The binder covered a largely helical surface of a MarR-type helix-turn-helix protein from Alphaproteobacteria, where nonpolar side chains lay among charged ones. All structures and binding effects described here are predictions, as none of the binders was made or assayed.

Target sequence: MQDASDRDGAETLTAGDGESQIAYKLRLAQIAAYRAFEERVTGYGKAPRYLGLLMIIGANPGSNQSSLAEAVGLRRSSLVAILDQLERDRIVRRDPAPDDRRSKAVRLTGHGSRVLKELTEEAEAHEAALTRGIPEADLAILRAALDRIILNMRALDMPAANAAADRTDSLSRS

Starting binder, 75 residues in three helices: DDDDDDDDDIADFLWNLYFAAPAAANGGSEEEVRAARDLLHRAVANSPGLSDMTPEQVDRAFDTLARAFRKRRRR

Here is the predicted structure of the unmutated complex.
């Protein structure tokens, strides 16, 4: 009924022990790392979830809301909602821009700058904890293997032309 | 309601962005930078709340945060 190609694909997706173990390890590592960071930063309210945005604001003080939204690829309304939360928490402030009063200039407050500094220090400590006990040579191998896994999965998402190339490439791989 | 789902996707994006950009900021190898960028693109593609974000916008966000990391290190 189902032939080797369907069987191989279906079994890999449903039952593959070797692939399932690596994929399972990756998901567990992701979940564990995320939960550990959240526990590390529980005293910071919602600021940690927006750490990337805070970094950009801190590096570009006075940027207007439209420029920030464009820089992070978010709708302006979504960014404004986040900035509303951060302003309530006194992390950021917004002032009318000199040239366009509707274009609010965004900057970190003194409190926001301290929060950003502390959160980046916690993120650095988290990375150190994540890799504790792993020799540097093993980390190098791990990084290369993870990069290869990411590239392998990218090849599966390619259009039909790349799917044909992937079949040829898969055959050359043993 | 529906806003809650979009808020989670946005938070996940900003989270993924924070962890992806250091590869470029720290002088990572071409492969490391490519893997970090691919991770971000795939996360966005799998996020319904980010469906109108283009690959160019993702790349711009990545590069913007990498620059922010470099500015912070210089201080």
């Amino acid at each position: 009924m189902q032939d080797a190609s369907d069987r191989d694909g279906a079994e890999t997706l449903t039952a593959g022990d070797g692939e399932s173990q690596i994929a399972y390890k990756l998901r567990l590592a992701q979940i564990a790392a995320y939960r550990a960071f959240e526990e590390r930063v529980t005293g910071y309210g919602k600021a940690p979830r927006y750490l990337g945005l805070l970094m950009i604001i801190g590096a570009n003080p006075g940027s207007n809301q439209s420029s920030l939204a464009e820089a992070v690829g978010l709708r302006r309304s979504s960014l404004v909602a986040i900035l509303d939360q951060l302003e309530r928490d006194r992390i950021v402030r917004r002032d009318p821009a000199p040239d366009d009063r509707r274009s609010k200039a965004v900057r970190l407050t003194g409190h926001g700058s301290r929060v950003l500094k502390e959160l980046t220090e916690e993120a650095e400590a988290h990375e150190a904890a994540l890799t504790r006990g792993i020799p540097e040579a093993d980390l190098a191998i791990l990084r290369a293997a993870l990069d290869r896994i990411i590239l392998n999965m990218r090849a599966l998402d390619m259009p039909a032309a790349n799917a044909a190339a992937d079949r040829t490439d898969s055959l050359s791989r043993s | 309601d529906d806003d809650d789902d979009d808020d989670d996707d946005i938070a996940d994006f900003l989270w993924n962005l924070y962890f992806a950009a250091p590869a470029a900021a720290n002088g990572g190898s071409e492969e490391e930078v490519r893997a970090a960028r691919d991770l971000l693109h795939r996360a966005v593609a799998n996020s319904p709340g980010l469906s109108d974000m283009t690959p160019e916008q993702v790349d711009r966000a990545f590069d913007t945060l990498a620059r922010a990391f470099r500015k912070r290190r210089r201080r």

Each mutant was compared with the baseline, the best design up to that point. Replaced residues always belong to the binder, and the partners they touch to the target.

The first mutant combined Asp8 to Tyr, Tyr18 to Phe and Asp38 to Lys. The aspartates had formed salt bridges with Arg49 and Arg154, respectively, while Tyr18 lay against Leu51, Gly52 and Met55. The set was predicted to be strongly deleterious, and no reliable binding mode emerged. Losing both acids and placing a positive charge near Arg154 may have contributed.

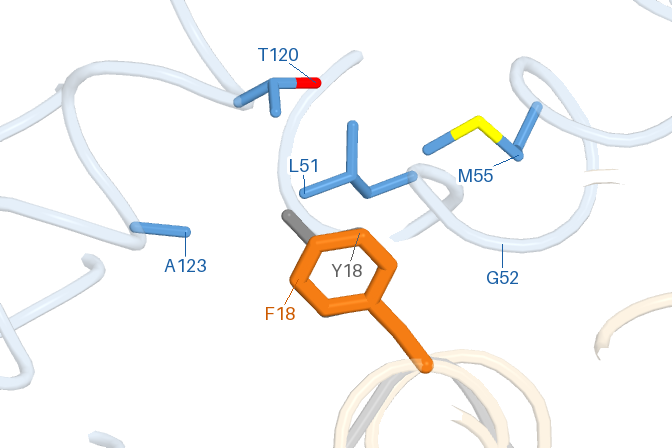
Tyr18 to Phe near Leu51, Gly52 and Met55, with the old side chain gray, the new one orange and target residues blue. In every panel, a dashed line is a polar contact in that particular model; the text counts only contacts that most of the models share.

Next came Phe13 to Leu, Asp38 to Glu and Arg72 to Ile. Phe13 had grazed Val72 and Leu74, Asp38 paired with Arg154, and Arg72 touched Met55 and hydrogen-bonded to Thr120. The modelled interaction became much weaker, with no dependable pose. Isoleucine cannot supply arginine's hydrogen bond, one possible cause.

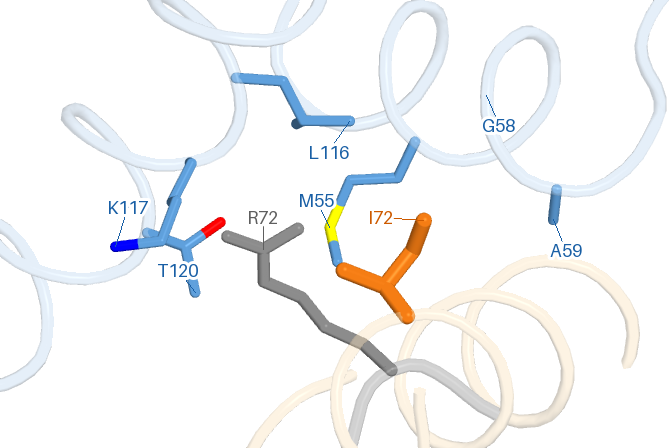
Arg72 to Ile near Met55 and Thr120.

Arg60 to His and Phe69 to Leu altered the third helix, where Arg60 had paired with Glu70 and Phe69 rested on Met55. This was expected to reduce affinity. Leu69 still reached Met55, and His60 touched Glu70 and Ala71 without a salt bridge, perhaps the costlier difference.

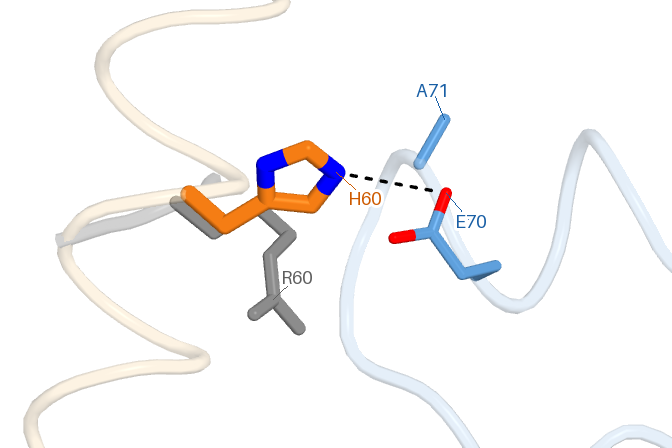
Arg60 to His beside Glu70 and Ala71.

Gln57, which lay against Gly73 in a target loop, was changed to Tyr alone. The replacement was predicted to be deleterious. The ring met the same glycine, so the contacts left the decline unexplained.

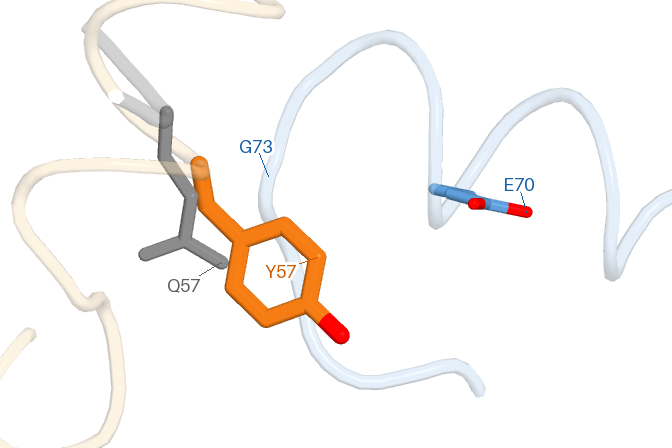
Gln57 to Tyr near Glu70 and Gly73.

Ile10 to Tyr accompanied Asp52 to Asn. Ile10 had contacted Leu74, and Asp52, in a binder loop, had formed a salt bridge with Arg75. The modelled interaction weakened. Tyr10 kept Leu74 and hydrogen-bonded to Ser78, but Asn52 scarcely reached Arg75, and binder Ala61 lost its backbone hydrogen bond to Ala71. The losses apparently outweighed the gain.

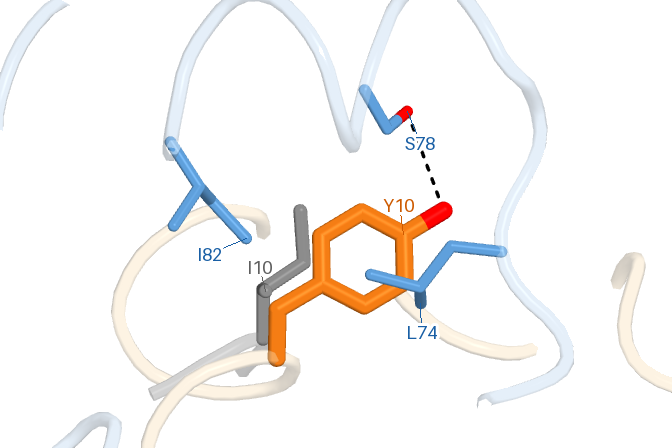
Ile10 to Tyr near Leu74, Ser78 and Ile82.

Another mutant joined Phe13 to Leu, at the fringe near Val72 and Leu74, with Ala35 to Ile, where alanine had touched Ile150. The pair was expected to hurt. Leu13 settled against Leu74 and Ile35 against Asp147, Ile150 and Leu151. However, binder Trp15 and Gln57 lost contacts and binder Arg42 approached the like-charged Arg154, suggesting an unfavorable shift in the fit.

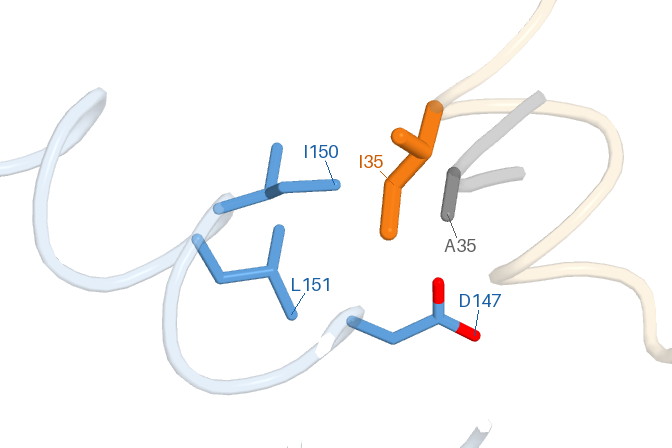
Ala35 to Ile beside Asp147, Ile150 and Leu151.

Arg34 to Ile, Asp38 to Val and Phe69 to Met were made together. Arg34 had sat near Arg154, the partner of Asp38, while Phe69 touched Met55. The outcome was predicted to be neutral. Ile34 made only glancing contacts, Val38 met Ile150 and Arg154, Met69 retained Met55, and binder Glu31 paired with Arg148. Relieved repulsion and the new pairing may have offset the lost salt bridge. The baseline stayed unchanged.

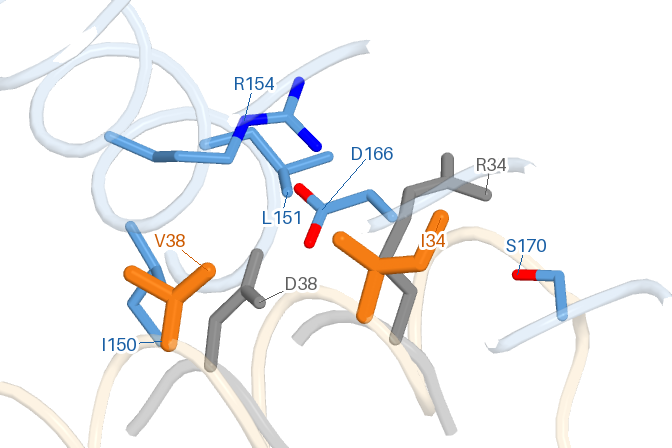
Asp38 to Val and Arg34 to Ile near Ile150, Leu151 and Arg154.

Tyr18 to Trp and Leu65 to Phe enlarged two residues that both rested on Gly52 and Met55. Affinity was expected to fall sharply, and the model found no convincing placement. Two larger rings probably crowded this shared patch.

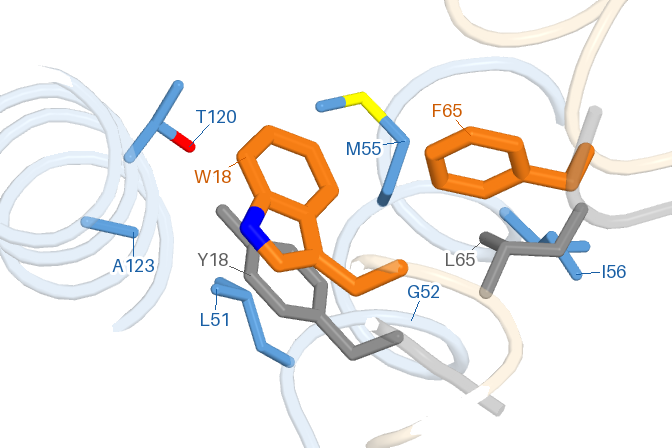
Tyr18 to Trp and Leu65 to Phe around Gly52, Met55 and Ile56.

Ala11 to Gln, Leu14 to His and Leu50 to Phe followed. Ala11 had touched Arg49, Leu14 nestled among Tyr50, Leu53 and Val72, and Leu50 brushed Leu74. The combination was predicted to be highly deleterious, leaving the pose uncertain. Polar histidine plausibly suited the nonpolar surroundings of position 14 poorly.

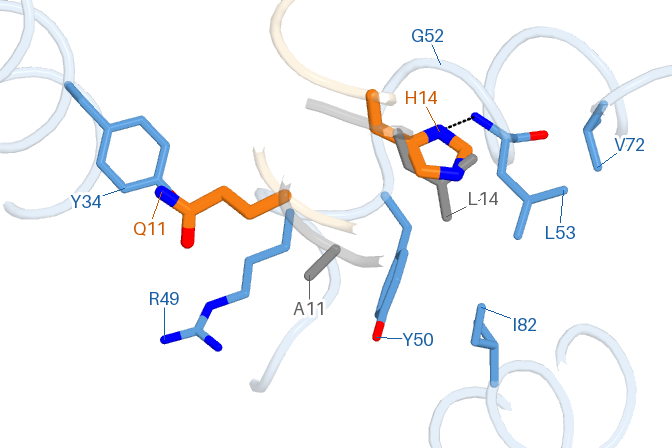
Leu14 to His and Ala11 to Gln near Arg49, Tyr50, Leu53 and Val72.

Asp52, the partner of Arg75, was then changed to His alone. The modelled interaction got stronger, and this mutant became the baseline. Histidine stayed against Arg75 and hydrogen-bonded to the backbone of Gly73, although the salt bridge and the backbone bond from binder Ala61 disappeared. A close fit to this target loop seemed to matter more than negative charge.

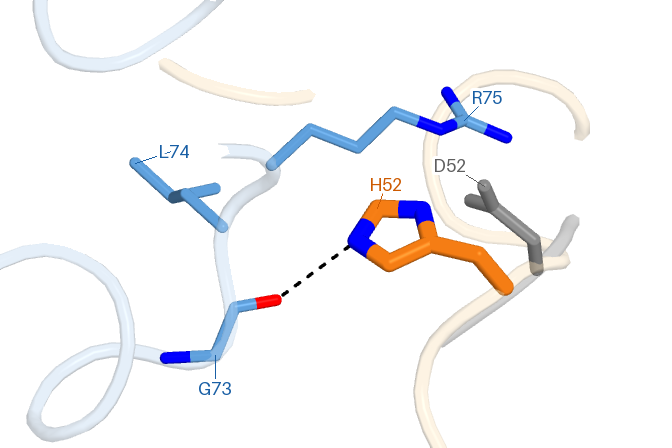
Asp52 to His beside Gly73, Leu74 and Arg75.

Gln57 to Ala and Ala68 to Arg changed residues that had touched Gly73 and Ile56, respectively. They were expected to hurt greatly, and no trustworthy complex resulted. A long, charged arginine may not have fitted where alanine met Ile56.

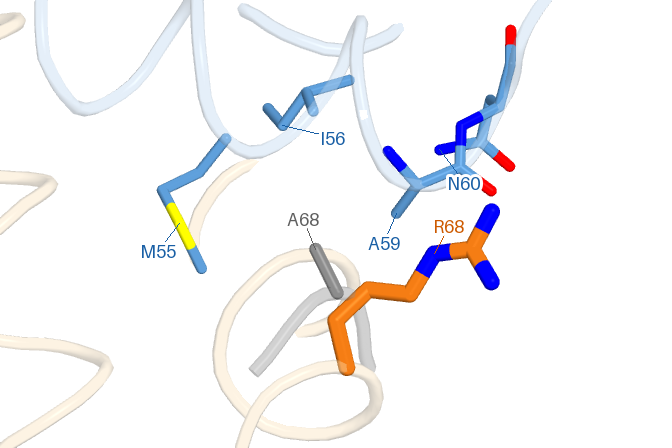
Ala68 to Arg near Met55, Ile56 and Ala59, with the mutant overlaid on the earlier design's pose.

Ala11 to Gly, His52 to Ser and Arg60 to Ser shortened residues that had engaged Arg49, the Gly73–Arg75 loop and Glu70. The mutant was expected to reduce affinity. All three made only faint contact, and binder Asp12 took over from Asp8 in pairing with Arg49. The shorter residues presumably lacked reach.

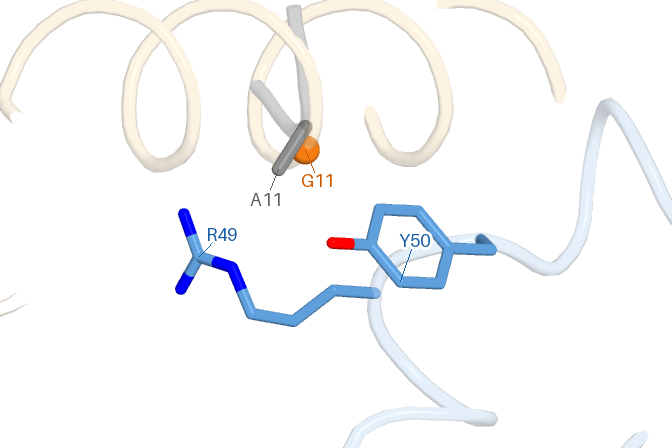
Ala11 to Gly beside Arg49 and Tyr50.

Asp8 to Trp and Leu65 to Met replaced a partner of Arg49 and a residue seated on Gly52, Met55 and Ile56. The modelled interaction got weaker. Met65 kept all three neighbors, whereas Trp8 hardly met Arg49 and binder Gln57 left Gly73. The missing salt bridge was a likely contributor.

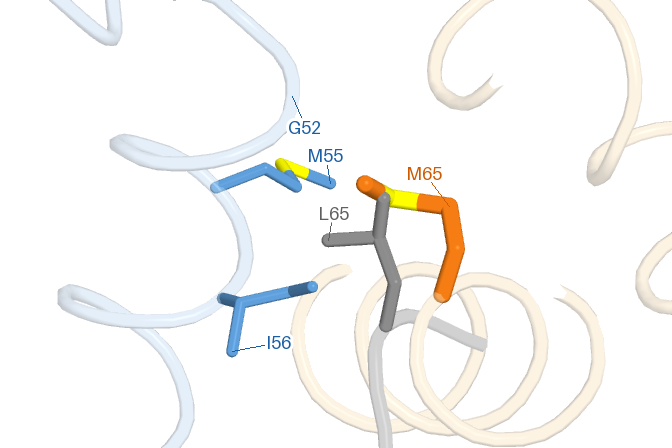
Leu65 to Met against Gly52, Met55 and Ile56.

Phe13 to Gln, Gln57 to Asp and Leu65 to Ile affected a marginal contact with Val72, the contact with Gly73 and the seat on Gly52, Met55 and Ile56. This was predicted to be severely deleterious, with no credible pose. Isoleucine branches close to the backbone and may have fitted badly, but the three effects could not be separated.

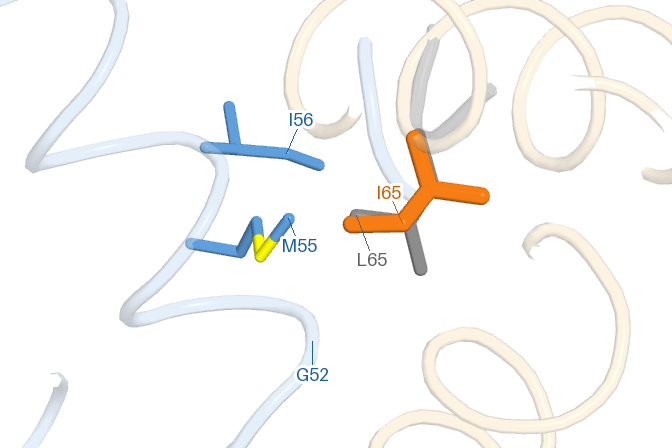
Leu65 to Ile near Gly52, Met55 and Ile56.

Phe19 to Leu and Met53 to Val trimmed residues lying on Ala123 and Gly73, respectively. Affinity was expected to drop substantially. Val53 retained Gly73, and binder His52 and Ala61 gained hydrogen bonds, but Leu19 had no lasting partner. The aromatic ring may have been needed to reach Ala123.

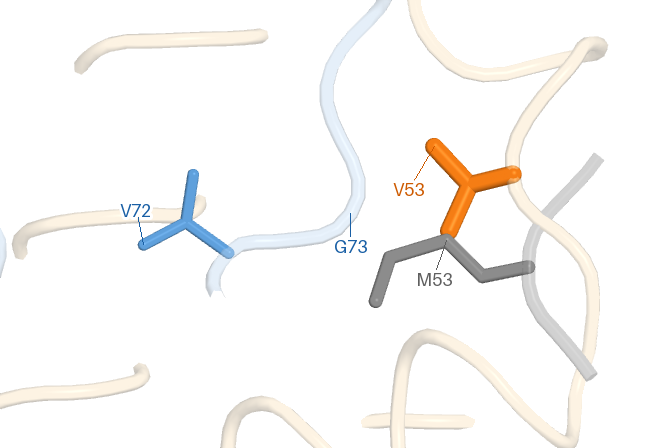
Met53 to Val beside Val72 and Gly73.

Asp7 to Glu and Asp38 to Glu lengthened two acids, one barely reaching Arg49 and the other paired with Arg154. The pair was predicted to be beneficial and was carried forward. Glu7 formed a salt bridge with Lys46 and hydrogen bonds with Tyr50 and Gln85. Glu38 kept Arg154, and binder His52 hydrogen-bonded to Arg75. The added reach at position 7 offered the likeliest explanation, though it was not tried alone.

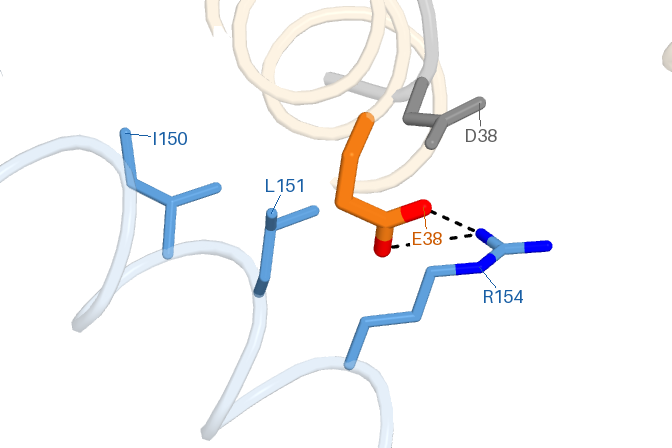
Asp38 to Glu near Ile150, Leu151 and Arg154.

Trp15 to Asn, Ala35 to Arg and Arg42 to Val were introduced together. In the baseline, Trp15 touched Phe37, Ala35 touched Asp147, and Arg42 engaged the Met153 backbone, Arg154 and Asp157. The set was expected to enhance affinity and was retained. Asn15 hydrogen-bonded to the Arg49 backbone, Arg35 paired with Asp147 and touched Leu151, and Val42 rested on Ile150 and Arg154. Binder Tyr18 gained a hydrogen bond to Thr120 and binder Leu39 reached Leu151, while His52 lost its bond to Arg75. The second helix may have seated better, but no single replacement could be credited.

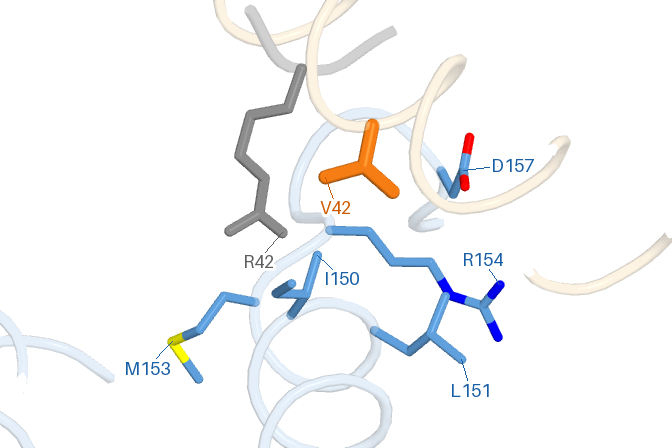
Arg42 to Val near Ile150, Arg154 and Asp157.

This mutant was the best overall, with a confidently modelled interface and predicted binding far stronger than at the start. It carried Glu7, Asn15, Arg35, Glu38, Val42 and His52.

Final binder: DDDDDDEDDIADFLNNLYFAAPAAANGGSEEEVRRARELLHVAVANSPGLSHMTPEQVDRAFDTLARAFRKRRRR

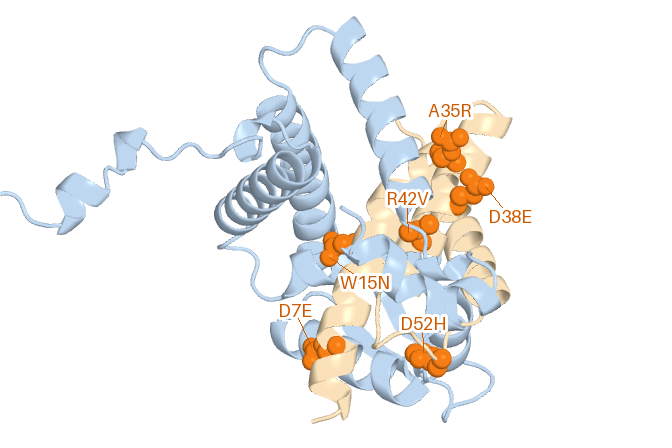
The final complex, with the target pale blue, the binder pale orange and side chains differing from the start as orange spheres.

The predictions favored a nonpolar center with polar edges. Binder Leu14, Tyr18, Leu65, Ala68 and Phe69 covered the target from Tyr50 to Ile56, with Phe19 on Ala123. Acids at binder positions 7 and 8 suited Arg49 in the final model, while binder Arg60 lay against Glu70 and Arg72 hydrogen-bonded to Thr120. On the second helix, Arg35 complemented Asp147, and Leu39 and Val42 covered Ile150. Histidine was preferred at binder position 52, although it was not among the final model's clear contacts. Mostly on the evidence of combined replacements, the predictions disfavored extra bulk or polarity in the center, removal of the acid at position 8, and shorter side chains at positions 19 and 60.